The surface this antibody Fv covers is mostly an exposed loop rich in valine and cysteine, flanked by helices bearing hydrophobic and charged side chains. It belongs to a DUF1289 domain-containing protein from Maricaulaceae.

Target sequence: MTEPIWSPCKRVCVVDPNAAICVGCFRTLDELGRWMTMSQQERLAIKPELKAREAAYREKRGLSRR

Starting Fv: VH: QVQLVQSGAEVKKPGASVKVSCKASGYTFTDYPMHWVRQAPGQGLEWIGYIDTDDGDPYYNQKFKNRVTMTRDTSTSTAYMELSRLRSEDTAVYYCARFIMSSESSYTDEDIWGQGTTLTVSS VL: DIQMTQSPSSLSASVGDRVTITCKASQSLLLLQKYSLNWYQQKPGKAPKLLIYAASSLHSGVPSRFSGSGSGTDFTLTISPVQAEDFATYYCQQLLMLPLTFGAGTKLELK

Backbone model:
């Protein structure tokens, strides 16, 4: 029985090179490069971090816009 | 059924501003970012930026920083791009577009471009 | 920024020919075991139309005489056999990193 790969992809996976992060899903470049070879446990461990990364990314951009 | 319809042609003088609209239909507007691309006469394609249509957060090509503003209205499923302090070099056709991004893309996703809005900037 | 170098800038062909257009990126376009590279066709007065996404995936409704190949930084679009409706300008686009960038285009003309 093959386990389906969990992915946070939202059909927008482009990288902001200054933040080294995908702006659609907030995975790092290292995570993106390794995603298909990770275990499902590793992927799911990243899942709760993505919201925090999104919040931090937006806060930094908001502060720099002031 | 899925389409992007843009506002009509504009003629402007240097120093003015222009605001182009792009109305989406046939799909859930907030599920996809909206990109803007321009093409000067006889020239290639140039990416201007995109807007996340759900939260309204834009990302601009640095070439256009301080001159471009992207907004959207989710109640009308319409994206807007405003370009200020126009120069003759801004003469181009301006497109809105929804791209197929390559990672986990579905076979059923569609590439959609608006029909283009011609901007002429002349003295 | 990722530079996209497209060649040739123009070429002439006859109906029935095999045509190859190349696109070279200044860095690898690999993302999630796929290459973030699209090919478009544009006819005068019209918006671009997607032919190939993910470097080699044929978009729905595009004839199988179009194919994409390549990896890393080097990509090709092949048209075989060329048909009358294929005379147009072709662009590659990278979708890996902001700002998104296009090749300068290749104009395919009837010989």
């Amino acid at each position: 029985m093959t386990e389906p790969i969990w992915s946070p992809c939202k059909r927008v996976c482009v990288v902001d090179p200054n933040a080294a992060i995908c702006v659609g899903c907030f995975r790092t470049l290292d995570e993106l490069g390794r995603w298909m070879t990770m275990s499902q446990q590793e992927r799911l461990a990243i899942k709760p971090e993505l919201k925090a990364r999104e919040a931090a990314y937006r806060e930094k951009r908001g502060l720099s816009r002031r | 059924q899925v389409q992007l319809v843009q506002s009509g042609a504009e003629v402007k003088k240097p120093g003015a501003s222009v605001k182009v609209s792009c109305k989406a239909s046939g799909y859930t507007f907030t599920d996809y970012p909206m990109h803007w691309v321009r093409q000067a006469p006889g020239q290639g394609l140039e990416w201007i930026g995109y807007i996340d249509t759900d939260d309204g957060d834009p990302y601009y090509n640095q070439k256009f920083k301080n001159r471009v503003t992207m907004t959207r209205d989710t109640s009308t499923s319409t994206a807007y791009m405003e370009l200020s302090r126009l120069r003759s070099e801004d003469t181009a056709v301006y497109y809105c577009a929804r791209f197929i991004m390559s990672s986990e893309s579905s076979y059923t996703d569609e590439d959609i471009w608006g029909q283009g809005t011609t901007l002429t900037v002349s003295s | 920024d990722i530079q996209m170098t497209q060649s040739p800038s123009s070429l002439s062909a006859s109906v029935g020919d095999r045509v190859t257009i190349t696109c070279k990126a200044s860095q690898s376009l690999l993302l999630l075991q796929k290459y973030s590279l699209n090919w478009y066709q544009q006819k005068p007065g019209k918006a671009p139309k997607l032919l190939i996404y993910a470097a080699s995936s044929l978009h729905s409704g595009v004839p199988s005489r179009f194919s994409g190949s390549g990896s890393g930084t080097d990509f090709t679009l092949t048209i075989s056999p060329v048909q009358a409706e294929d005379f147009a300008t072709y662009y590659c686009q990278q979708l890996l990193m902001l700002p998104l960038t296009f090749g300068a285009g290749t104009k395919l003309e009837l010989k």

All structures and shifts in binding here are predictions, not measurements. Binder residues carry HC (heavy chain) or LC (light chain), and unprefixed residues are the target's. Numbering runs sequentially along each chain. Each variant is built on the current lead, initially the starting Fv, and compared with it.

HC p.Tyr32Phe + HC p.Pro58Leu + LC p.Leu31Asp is expected to be a weaker binder. In the lead, HC Tyr32 hydrogen-bonds to Arg11, HC Pro58 has a backbone hydrogen bond with Arg61, and LC Leu31 grazes Cys13. The variant cannot be placed reliably. Losing the tyrosine hydroxyl or putting a charge beside Cys13 could hurt, but the changes cannot be separated.

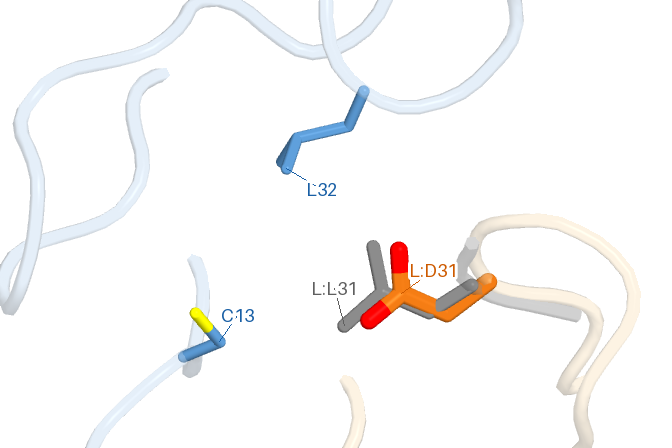
LC p.Leu31Asp is overlaid on the earlier pose, with the old side chain gray, the new one orange, and target Cys13 and Leu32 blue. Here and below, any dashes link polar atoms that lie close in one sampled model; only those that persist from model to model count as bonds in the text.

With HC p.Ser103Thr, predicted binding is about the same, so the lead stays. Either side chain rests against Cys13. The pose shifts: HC Asp31 gains a backbone hydrogen bond to Arg11, HC Asp55 trades its Arg58 salt bridge for one with Lys10, and HC Asp57 replaces it as the acid near Glu54. These exchanges seem to cancel.

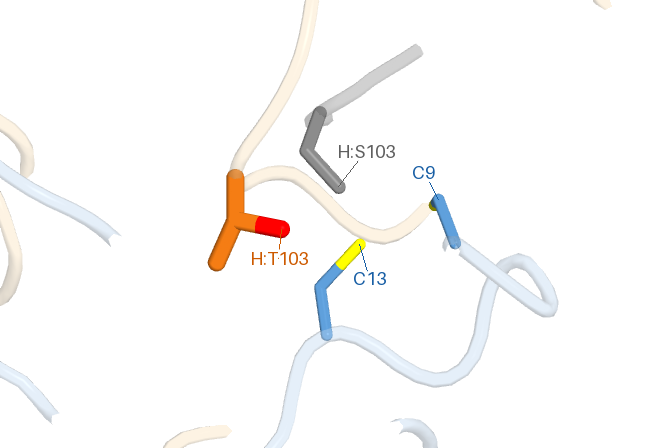
HC p.Ser103Thr is shown with target Cys9 and Cys13.

HC p.Tyr32Arg + HC p.Tyr59Arg + LC p.Leu98Trp is inferior by the score. The two tyrosines lie against Arg11 and Arg61, while LC Leu98 contacts Val14 and Val23 and pairs backbones with Val15. No dependable pose emerges. Arginines facing arginines may repel, and tryptophan may crowd the valines.

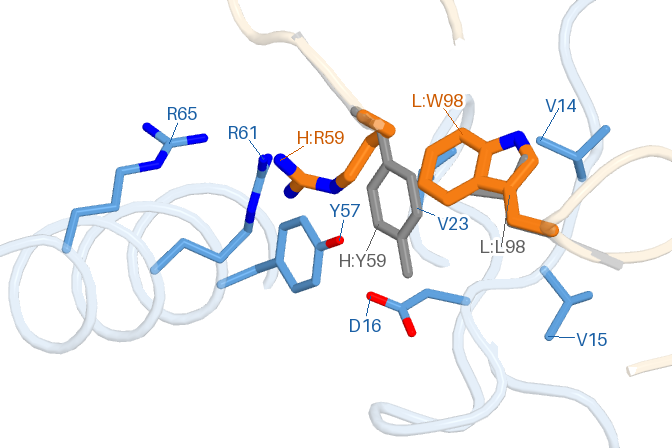
LC p.Leu98Trp + HC p.Tyr59Arg is overlaid on the earlier pose near target Val14, Val15, Val23 and Arg61.

LC p.Met97Leu leaves predicted binding essentially unchanged and is not kept. Methionine touches Val15 and Pro17, whereas leucine reaches only Val15, and HC Met101 also comes off Arg11. A shorter hydrophobic side chain appears adequate here.

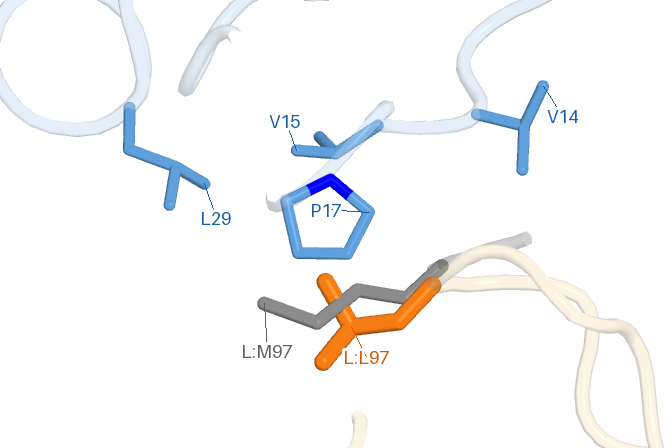
LC p.Met97Leu appears with target Val15 and Pro17.

LC p.Leu31Met is expected to be a stronger binder and becomes the current lead. Where leucine only brushes Cys13, methionine settles against both Cys13 and target Leu32, probably because its flexible, unbranched chain reaches further. Elsewhere, LC Leu96 meets Leu29, and HC Asp55 leaves the like-charged Glu54 and gains a salt bridge to Arg66, although HC Met101 loses Arg11.

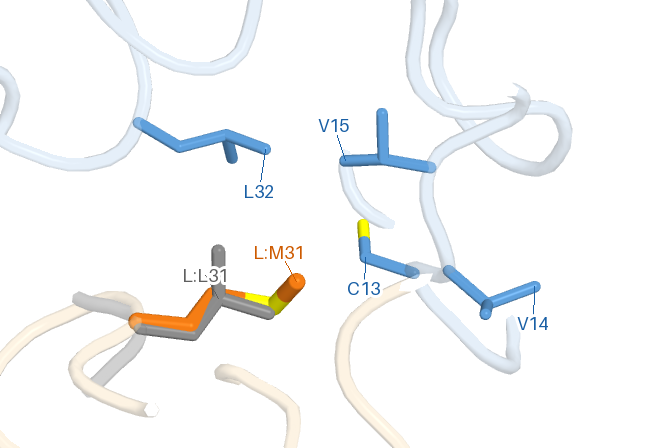
LC p.Leu31Met is drawn beside target Cys13 and Leu32.

HC p.Ser105Met is level with the lead by the score and is set aside. Neither residue makes lasting contact with the target, so the added hydrophobic surface presumably has nothing to cover.

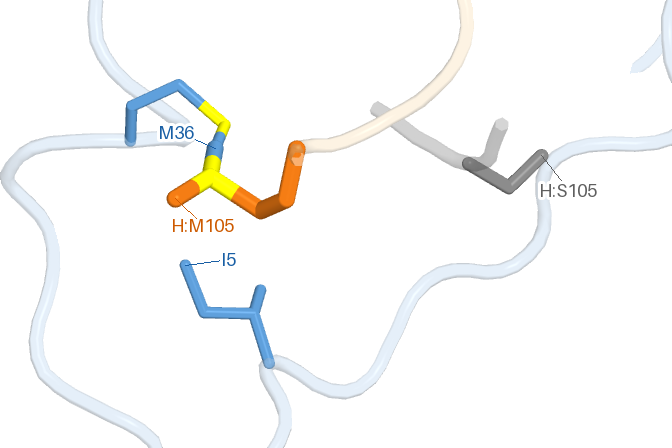
HC p.Ser105Met is shown with target Ile5 and Met36, the old binder overlaid on the new pose.

For LC p.Met97Asp, predicted binding is much weaker. The methionine lies on Val15 and Pro17, and with aspartate there is no trustworthy pose. Since leucine is tolerated, the likely problem is a short, charged side chain having to shed water against a nonpolar patch.

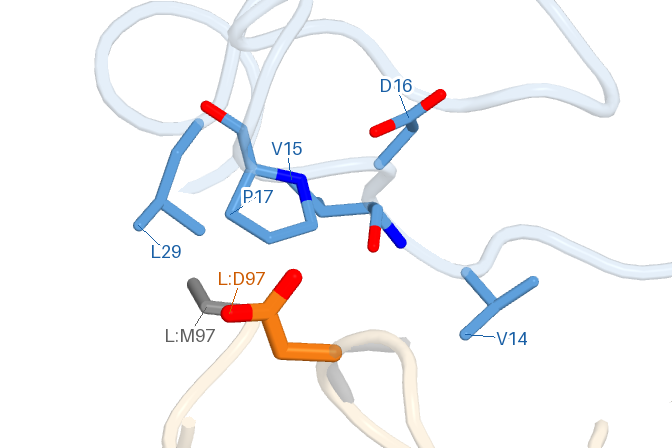
LC p.Met97Asp is overlaid on the earlier pose near target Val15, Asp16 and Pro17.

LC p.Gln33Gly is expected to bind about as well as the lead, which is retained. Glutamine leans on Met36, while glycine has no steady partner, suggesting that this contact is worth little.

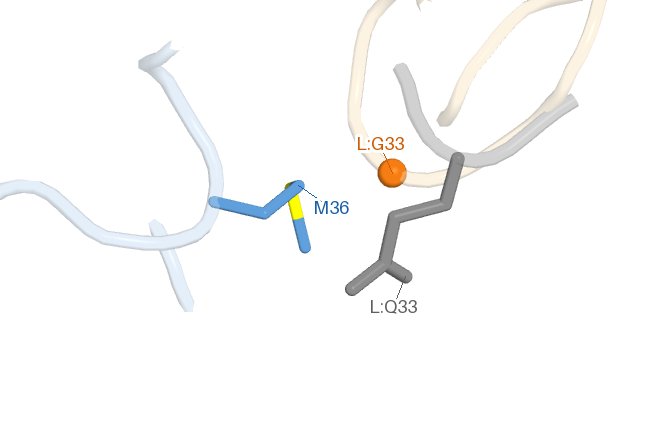
LC p.Gln33Gly appears beside target Met36.

HC p.Thr30Arg + LC p.Leu95Tyr + LC p.Leu100Lys is far inferior by the score. HC Thr30 has no stable target contact, but both leucines skim Val14, and LC Leu95 also skims Cys13. The variant's placement is uncertain. A large ring or a charge near Val14 could disrupt the fit, though no single change can be blamed.

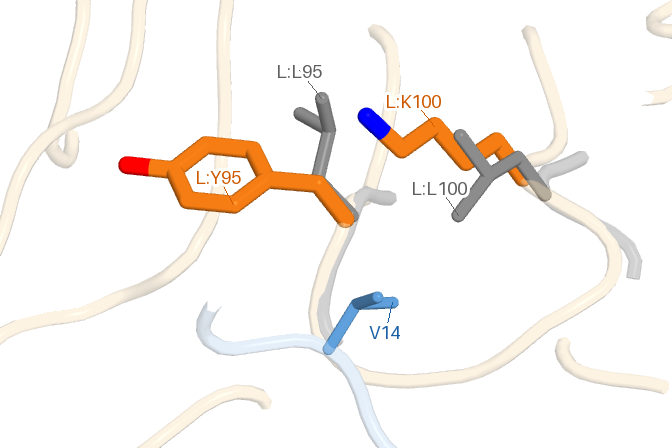
LC p.Leu95Tyr + LC p.Leu100Lys is drawn with target Val14.

HC p.Met34Ile + HC p.Ser102Val + LC p.Leu96Phe is superior by the score, and all three changes enter the lead. HC Ile34 stays off the target, HC Val102 grazes Cys13 as serine does, and LC Phe96 preserves the Leu29 contact and the backbone hydrogen bond with Val15. HC Asp109 gains a salt bridge to Arg11. That bridge, or fuller coverage of Leu29 by the ring, may help, but the contacts do not show which change matters.

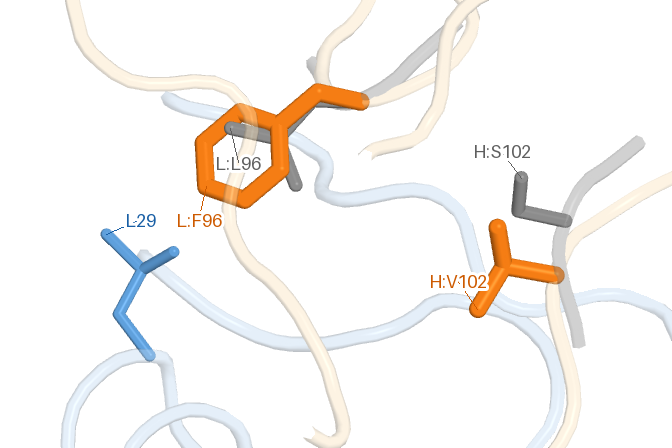
LC p.Leu96Phe + HC p.Ser102Val is shown with target Leu29.

LC p.Leu32His + LC p.Phe96Arg + LC p.Leu100Pro is expected to be a much weaker binder. LC His32 still touches target Leu32, but loses the backbone hydrogen bond to it and the packing against Trp35. LC Arg96 keeps its Val15 backbone bond but leaves Leu29, and LC Pro100 gives up a light touch on Val14. LC Met97 also slips off Pro17. New heavy-chain contacts with Val12 and Arg66 apparently cannot offset this loss of hydrophobic packing.

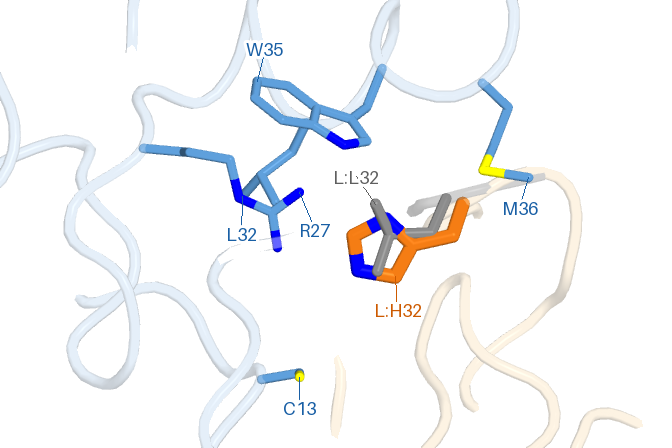
LC p.Leu32His appears among target Cys13, Leu32, Trp35 and Met36.

With LC p.Met31Trp, predicted binding is weaker. Tryptophan retains methionine's contacts with Cys13 and target Leu32 and adds Val15 and Cys22, yet neighbouring LC Leu32 loses its backbone hydrogen bond with target Leu32. The bulky ring may nudge the binder's loop out of position, costing more than the extra contacts return.

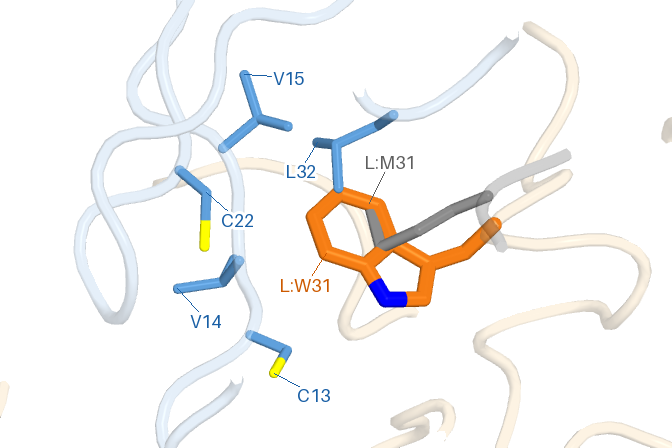
LC p.Met31Trp is drawn with target Cys13, Val15, Cys22 and Leu32.

HC p.Asp55Lys makes no clear difference by the score, and the lead stands. The salt bridge to Arg58 gives way to one with Glu54, while the lysine comes near the like-charged Lys10. HC Tyr59 moves from Asp16 to Val23 and Tyr57. This helix offers partners of both signs, which may be why it tolerates a charge reversal.

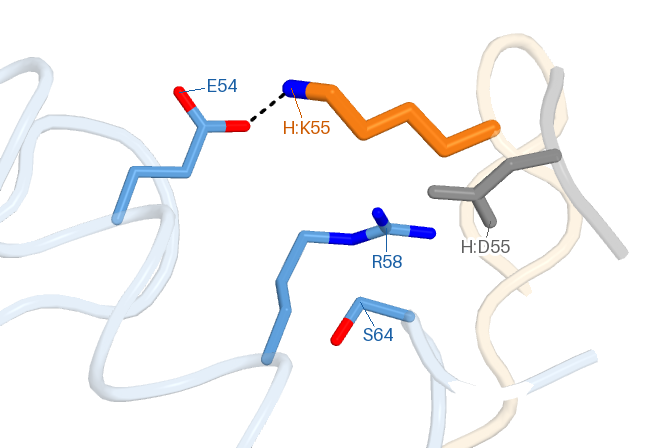
HC p.Asp55Lys is shown with target Glu54, Arg58 and Ser64.

For HC p.Pro33Trp, predicted binding is comparable to the lead's, and the change is not adopted. Proline touches Val12, and tryptophan extends over Val14 and Val23 too. HC Met101 also gains Val14, and LC Leu32 gains Cys13. The contacts do not explain why this brings no benefit.

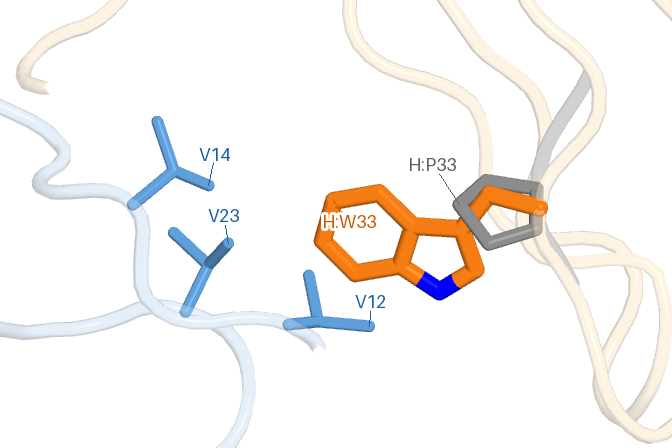
HC p.Pro33Trp appears with target Val12, Val14 and Val23.

HC p.Pro33Trp + HC p.Asp55Lys + HC p.Met101Phe is expected to be a stronger binder and takes over as the current lead. HC Trp33 reaches beyond Val12 to Val23 and Gly24, and HC Lys55 again swaps Arg58 for Glu54. HC Phe101 sits on Val12 and Val14, whereas the lead's methionine only brushes Arg11 and Cys13. HC Tyr50 and LC Leu98 also close on Val23, and LC Leu32 on Cys13. The first two changes are each neutral alone, which points to the phenylalanine or to cooperation around the valines, but the phenylalanine is not tested by itself.

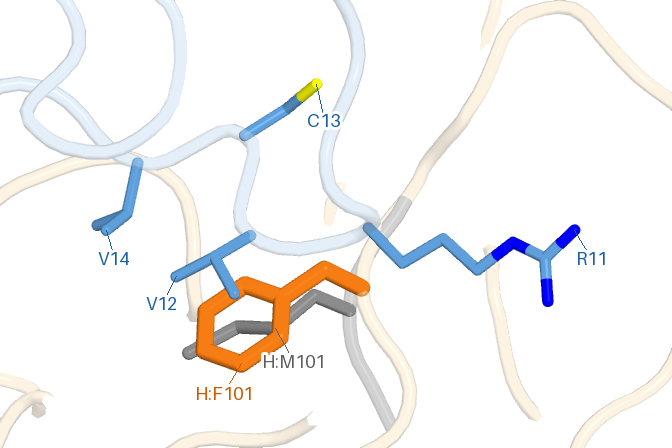
HC p.Met101Phe is drawn beside target Arg11, Val12, Cys13 and Val14.

HC p.Ser103Thr + HC p.Glu104Asp + LC p.Leu95Thr is roughly equal by the score and is not carried forward. HC Asp104 keeps glutamate's hydrogen bonds to Ser7 and Trp35, its Arg27 salt bridge and its Met36 contact, losing only the packing against Ser7 and Trp35. The carboxylate thus seems more important than chain length. Both threonines, like the residues they replace, make only glancing contacts.

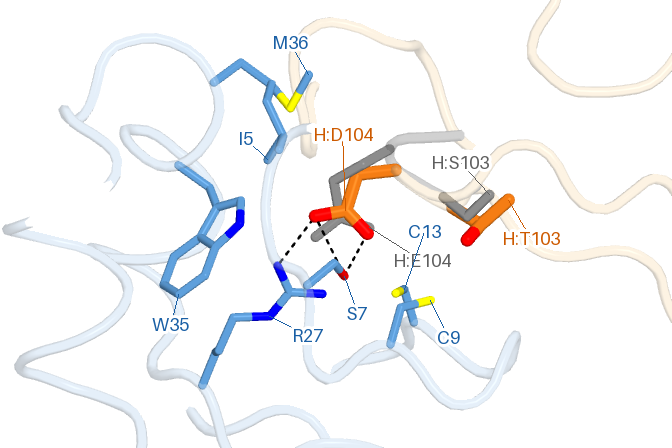
HC p.Glu104Asp + HC p.Ser103Thr is shown with target Ser7, Cys9, Cys13, Arg27, Trp35 and Met36.

The best design overall is HC p.Pro33Trp + HC p.Met34Ile + HC p.Asp55Lys + HC p.Met101Phe + HC p.Ser102Val + LC p.Leu31Met + LC p.Leu96Phe. Its predicted binding is much stronger than the starting Fv's, and its interface is modelled with confidence.

Final Fv: VH: QVQLVQSGAEVKKPGASVKVSCKASGYTFTDYWIHWVRQAPGQGLEWIGYIDTDKGDPYYNQKFKNRVTMTRDTSTSTAYMELSRLRSEDTAVYYCARFIFVSESSYTDEDIWGQGTTLTVSS VL: DIQMTQSPSSLSASVGDRVTITCKASQSLLMLQKYSLNWYQQKPGKAPKLLIYAASSLHSGVPSRFSGSGSGTDFTLTISPVQAEDFATYYCQQLFMLPLTFGAGTKLELK

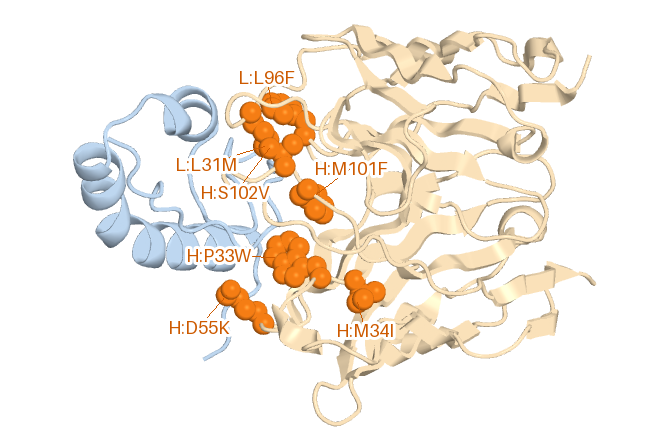
The whole final complex has the target in pale blue and the binder in pale orange, with side chains that differ from the start as orange spheres.

The predictions favor a binder that covers the target's Val12 to Val15 stretch, Val23 and the nearby helical surface with hydrophobic side chains. On the heavy chain, that means aromatic HC Trp33 and HC Phe101 together over the valines. On the light chain, it means flexible LC Met31 against Cys13 and target Leu32, LC Leu32 against Trp35, LC Phe96 on Leu29, methionine or leucine at LC 97, and LC Leu98 on Val14 and Val23. Backbone hydrogen bonds from LC 96 and LC 98 to Val15, and from LC 32 to target Leu32, appear worth preserving.

Around this core, the predictions favor matched charges: an acid at HC 104 for Arg27, Ser7 and Trp35, HC Asp109 alongside HC Tyr107 for Arg11, and HC Asp57 for Arg58, with either aspartate or lysine at HC 55. They disfavor aspartate at LC 97 and tryptophan at LC 31. On the less certain evidence of combined changes, they also discourage other charged or polar residues in the light chain's hydrophobic patch, and arginines facing Arg11 or Arg61.